# Side-chain replacements in a minibinder against a Streptomyces GlxA family transcriptional regulator

Target sequence: RDVARELVVFMARPGGQSQFSARLAPRTARHPVVRRVMDAVGADPAAPHSLESLAVAVGVSARHLSRLFRAETGTTTGQYVESVRLEAAQVLLESGDDPVDTVARASGFGSSETMRRVFQHALGIAPTAYRARFRTTTPHGLA

Starting binder sequence: GELSDEEAADIIELIIYIFFQLFRYYAYNTKDPERRKIYKKLARIMYELSRRLRRLRAEAAAQ

The two are predicted to dock like this:
């Protein structure tokens, strides 16, 4: 089976599509303001990234940033921040054993309850169930 | 050549992101527990490299 085709399917799974689109939409040229927002969020997903704080950071009004970011990426800054935080949490759940509350703080969700709601909405499973999928040393079918 | 520093950084970040996702894909799909451990570690490394690159770019833009 073609690895490239399988990778595209993996990245397009529920919860990953908007983040995938946002990261790939500016493929050859990226509006400088949008690039700076994406870099700031990616550098530290846990920082407070309100529309207002991001707009200040890149030197435009919140209204201008909201419209520009949507036009350039097809998503909102809030949706982008959530997708980056979700990815950060997935990495921590996949590669370590930190408590769910610690993961939630480190990834920027603030609380395990908030992270759980986002995981359920985006991926259809709880963070503990997500981690369990990656902890098996000998994977079985449904096991 | 013709690539600006920003365009080159965008390409590098995209490459890091692709390897990050590729290693996550292999970690998810391998049946060998030793390879799974290695792929998880490689994915984590690529993720942290992406964060570091993003931080360097953010700091450069603030100057």
């Amino acid at each position: 089976r073609d690895v490239a085709r399988e990778l595209v399917v993996f990245m397009a799974r529920p919860g990953g599509q908007s983040q995938f689109s946002a990261r790939l939409a500016p493929r050859t040229a990226r509006h400088p303001v949008v690039r700076r927002v994406m870099d700031a969020v990616g550098a530290d997903p846990a920082a407070p990234h309100s529309l207002e704080s991001l707009a200040v950071a890149v030197g435009v009004s919140a209204r201008h940033l909201s419209r520009l970011f949507r036009a350039e990426t097809g998503t909102t800054t809030g949706q982008y921040v959530e997708s980056v935080r979700l990815e950060a949490a997935q990495v921590l759940l996949e590669s370590g054993d930190d408590p769910v509350d610690t993961v939630a703080r480190a990834s920027g969700f603030g609380s395990s309850e908030t992270m759980r709601r986002v995981f359920q909405h985006a991926l259809g499973i709880a963070p503990t169930a997500y981690r369990a999928r990656f902890r098996t040393t000998t994977p079985h079918g449904l096991a | 050549g013709e690539l600006s520093d920003e365009e080159a950084a965008d390409i590098i970040e995209l490459i890091i992101y692709i390897f990050f996702q590729l290693f996550r894909y292999y970690a998810y799909n391998t049946k060998d527990p030793e390879r799974r451990k290695i792929y998880k570690k490689l994915a984590r490394i690529m993720y942290e490299l992406s964060r570091r690159l993003r931080r360097l770019r953010a700091e450069a833009a603030a100057q």

All structures and binding effects described here were computed, not measured.

## Trial 1: K31E/R57L

Binder K31, in the loop, made no steady contact, while R57, on helix 2, formed a salt bridge with target D39 and lay against target R35. The K31E/R57L variant was predicted to engage the target far less strongly than the starting design. Neither new residue made steady contact, and binder R54 also lost its bridge to D39. Leaving this carboxylate without its positive partners probably contributed.

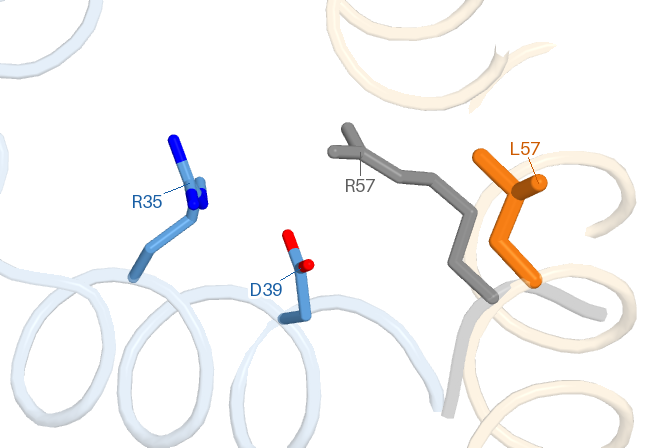
R57L near target R35 and D39, with the old side chain gray, the new one orange and target residues blue. These views use one predicted model apiece and draw its polar contacts as dashes; the description keeps to bonds found in a majority of the models.

## Trial 2: L22F/R57E

Binder L22, on helix 1, rested against target L7, and R57 paired with target D39. Carrying L22F/R57E, the modelled complex appeared far less stable than the starting one. F22 only grazed target V3, E57 brought negative charge near D39, and the binder's R54 bridge disappeared again. Both repulsion and poorer packing were plausible causes.

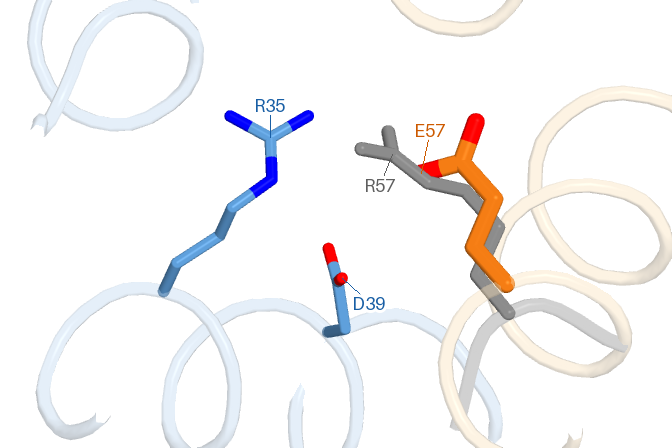
R57E near target R35 and D39.

## Trial 3: D10N/R51M

Binder D10, on helix 1, formed a salt bridge with target R30, while R51, on helix 2, skimmed target residues G42 to P45. The predicted outcome of D10N/R51M was essentially no change, and the starting design remained the current lead. N10 hydrogen-bonded to target R35, and M51 settled against target G42 and P45. These gains may have offset losses, including binder R24's hydrogen bond to target Y130.

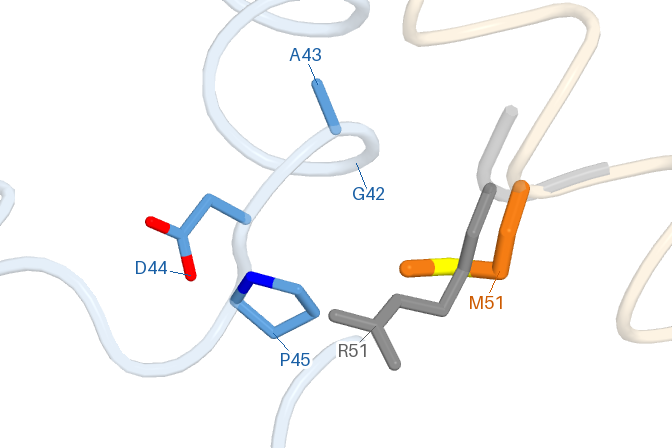
R51M beside target G42, A43, D44 and P45.

## Trial 4: R36K/R51F

On helix 2 of the binder, R36 brushed target F134 and T136, and R51 lay loosely over target G42 to P45. Once R36K/R51F was made, the computed interaction was severely undermined. K36 met target R135 and T136, and F51 met target A43 and P45, but binder R54 lost its contacts with D39 and A43. A rigid ring may have disturbed R54 where flexible methionine had not.

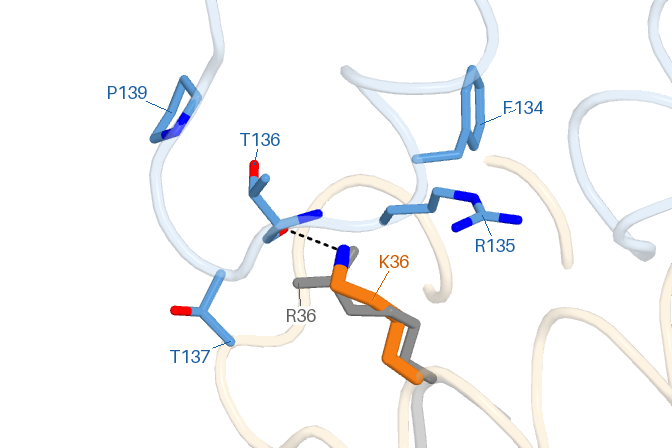
R36K near target F134, R135, T136, T137 and P139.

## Trial 5: R36K/R55K

Binder R36 touched the target only lightly, and R55, on helix 2, hydrogen-bonded to the backbone of target A43. With R36K/R55K, the binder was predicted to hold the target more firmly, and this variant became the current lead. K36 lay against target R135 and K55 against A43, while binder R54 gained a hydrogen bond to target Y80. Both lysines kept the positive charge with a smaller tip, perhaps easing the fit, though neither could be credited alone. The shared R36K made R51F the likelier liability in trial 4.

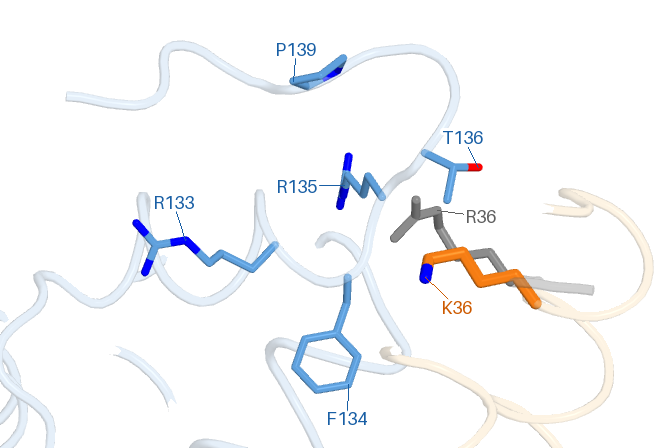
R36K beside target R133, F134, R135, T136 and P139.

## Trial 6: F20G/R57Q

Binder F20, on helix 1, covered target E87 and V91, and R57 rested on target D39. The F20G/R57Q variant was predicted to engage the target less strongly than the current lead. G20 made no steady contact, and Q57 scarcely reached target R27 and D39. Glycine removes nonpolar surface and tends to loosen helices, which may have compounded the loss of charge near D39.

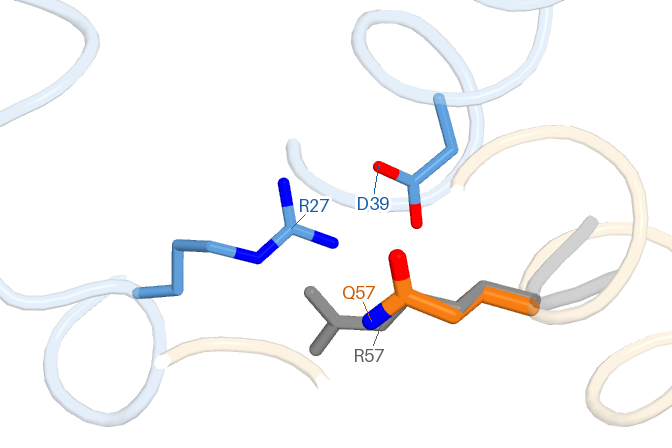
R57Q near target R27 and D39, with the old binder superimposed on the new pose.

## Trial 7: R54L/R57A

Binder R54, on helix 2, bridged to target D39, hydrogen-bonded to target Y80 and the M38 backbone, and lay over target G42 and A43. R57 also touched D39. Carrying R54L/R57A, the modelled complex appeared less stable than the current lead. L54 kept only the packing on G42 and A43, and A57 hardly reached D39. Nonpolar side chains could apparently cover this surface but could not supply arginine's polar bonds.

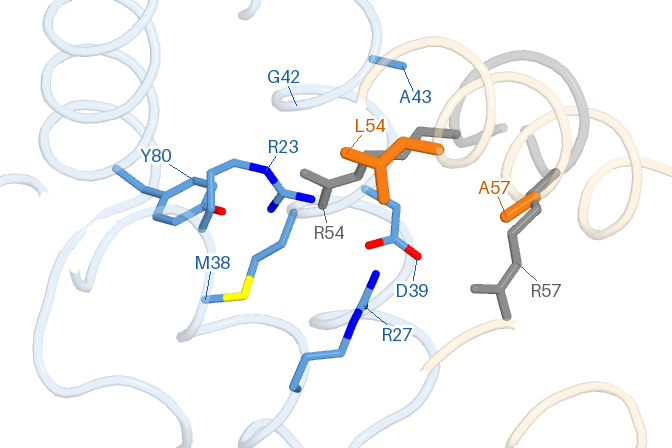
R54L/R57A among target R23, R27, M38, D39, G42, A43 and Y80.

## Trial 8: Y17W/A61P

Binder Y17, on helix 1, hydrogen-bonded to target E87 and leaned on target R27, while A61, near the end of helix 2, touched target R36. The predicted outcome of Y17W/A61P was a large loss. W17 lay against target M11, F20 and R23 without the bond to E87, P61 made no steady contact, and binder R54 lost its salt bridge. The missing hydroxyl or proline's disruption of the helix could have been responsible.

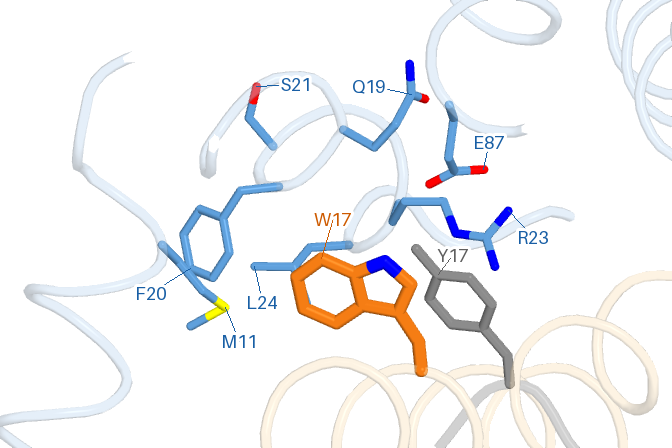
Y17W near target M11, F20, R23, L24 and E87.

## Trial 9: S50L/R51L

On helix 2, binder S50 grazed target R27, and R51 now hydrogen-bonded to the backbone of target A43. Once S50L/R51L was made, the computed interaction was greatly weakened. L50 found no steady partner, L51 only brushed target G42, and binder R54 lost its bonds to target M38, D39 and Y80. Branched side chains a turn away from R54 may have unsettled it.

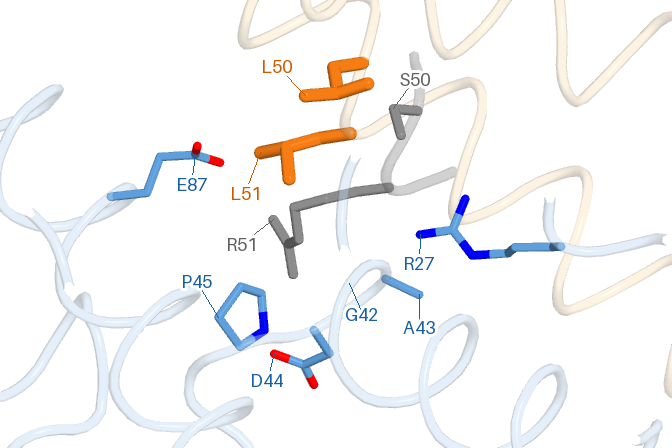
S50L/R51L near target R27, G42, A43, P45 and E87.

## Trial 10: K31Q/R44S

Binder K31 had no steady partner, whereas R44, on helix 2, lay against target S95 and hydrogen-bonded to it. With K31Q/R44S, the binder was predicted to hold the target less firmly than the current lead did. Q31 skimmed target T137, and S44 barely reached target V91 and S95. Serine was probably too short to maintain the bond, although K31Q may also have mattered.

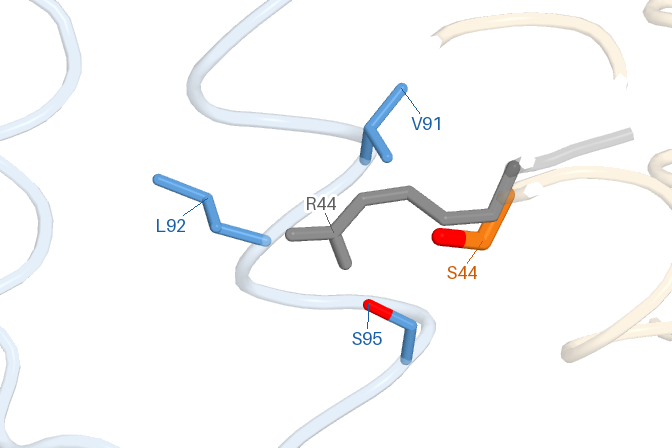
R44S near target V91, L92 and S95.

## Trial 11: Y47Q/R54E

Binder Y47, on helix 2, covered target E87, A88 and V91, and R54 paired with target D39. The Y47Q/R54E variant was predicted to engage the target far less strongly than the current lead. It could not be placed reliably, so its contacts were unknown. Losing an aromatic face and introducing an acid near D39 were both plausible explanations.

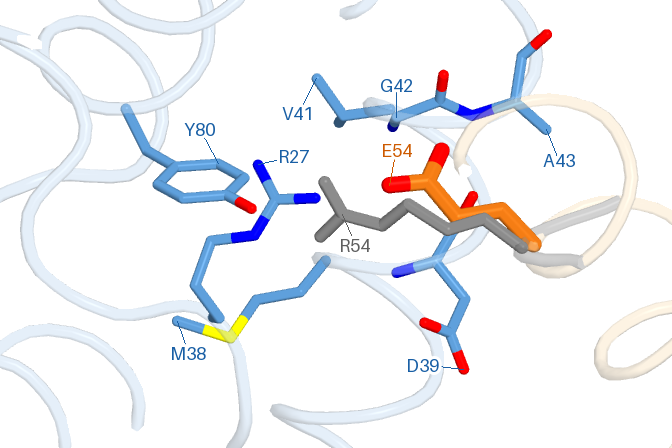
R54E near target M38, D39, G42, A43 and Y80, with the variant overlaid on the earlier design's pose.

## Trial 12: F20R/R24Y

On helix 1, binder F20 covered target E87 and V91, while R24 bridged to target E94 and hydrogen-bonded to target Y130. Carrying F20R/R24Y, the modelled complex appeared much less stable than the current lead. R20 paired with E87 but left V91 and approached the positive target R23. Y24 met target F10 and S95 without arginine's bonds, and binder Y17 lost its bond to E87. The original arrangement, with the ring at V91 and the charge at E94, seemed the better match.

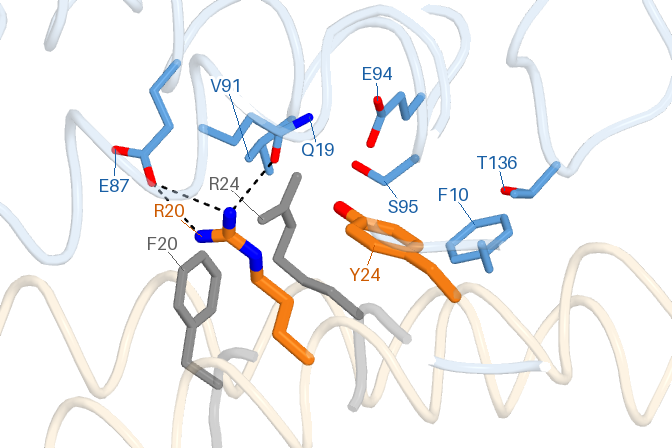
F20R/R24Y near target F10, Q19, E87, V91, E94 and S95.

## Trial 13: K36R/R51Y

Binder K36 lay against target R135, and R51 bonded to the backbone of target A43. The predicted outcome of K36R/R51Y was a severe loss. No dependable binding arrangement emerged to explain it. Because the starting design had accommodated R36, suspicion fell mainly on the ring at position 51, as in trial 4.

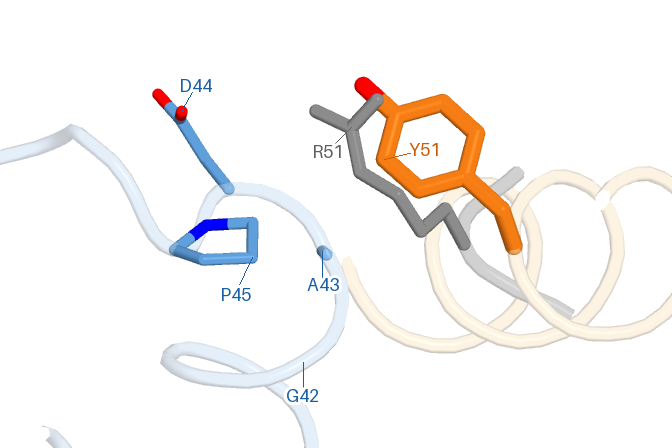
R51Y beside target G42, A43, D44 and P45.

## Trial 14: Y47F/R54E

Binder Y47 rested on target E87, A88 and V91, and R54 made polar bonds to target M38, D39 and Y80. Once Y47F/R54E was made, the computed interaction was badly undermined. The binder's placement was again uncertain. Keeping a ring at position 47 did not rescue the design, which implicated the charge reversal shared with trial 11.

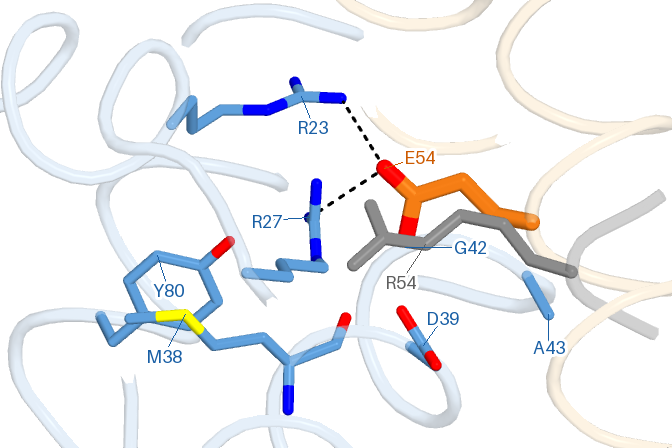
R54E among target R23, R27, M38, D39, G42, A43 and Y80.

## Trial 15: Y28W/A58V

Binder Y28, on helix 1, touched target F10 and F134, and A58, on helix 2, touched target D39. With Y28W/A58V, the binder was predicted to hold the target more firmly, and this variant became the current lead. W28 kept both aromatic partners, extended to target E94, Y130, R133 and T137, and hydrogen-bonded to E94. V58 reached target A40 as well as D39. The broad indole, with its NH donor, appeared to suit this aromatic site bordered by an acid, although its contribution was not separated from valine's.

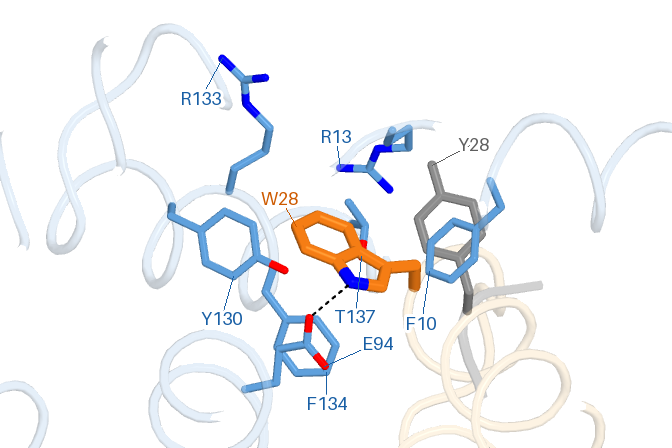
Y28W among target F10, R13, E94, Y130, R133, F134 and T137.

## Trial 16: K36V/Y47N

Binder K36 now lay against target F134 and hydrogen-bonded to its backbone, while Y47 covered target A88 and V91. The K36V/Y47N variant was predicted to engage the target less strongly than the current lead. V36 touched target T138 instead, N47 only grazed V91, and binder R44 and R51 lost their hydrogen bonds. Both new side chains were probably too short for their sites, and valine's could not donate a hydrogen bond.

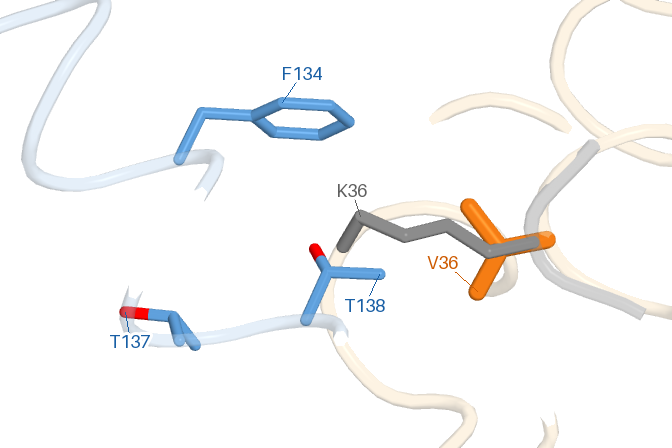
K36V near target F134, T137 and T138.

## What the predictions favor

The best design came from trial 15 and carried Y28W/R36K/R55K/A58V. Its interface was modelled with confidence, and it was predicted to bind far better than the starting design.

Final binder sequence: GELSDEEAADIIELIIYIFFQLFRYYAWNTKDPERKKIYKKLARIMYELSRRLRKLRVEAAAQ

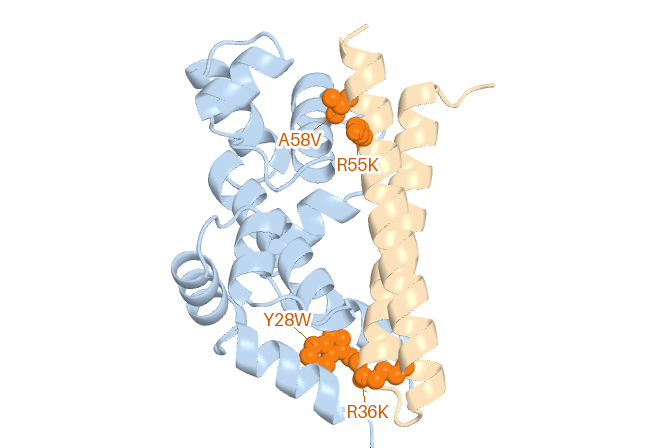
The final complex, with the target pale blue, the binder pale orange and side chains that differ from the start shown as orange spheres.

Because replacements came in pairs, preferences at single positions remained inferences. On binder helix 1, the predictions favored tyrosine at 17 to bond with target E87, phenylalanine at 20 over target V91, arginine at 24 for target E94 and Y130, and tryptophan at 28 between target F10 and F134.

On binder helix 2, they favored lysine at 36 near target F134, arginine at 44 to reach target S95, and tyrosine at 47 over target A88 and V91. Around target D39 to A43, they favored arginines at binder positions 54 and 57, a flexible side chain at 51, lysine at 55 and valine at 58.

They disfavored acidic or neutral substitutes for the arginines facing target D39, rings or leucine at binder position 51, and small or polar substitutes for the aromatic residues covering target V91.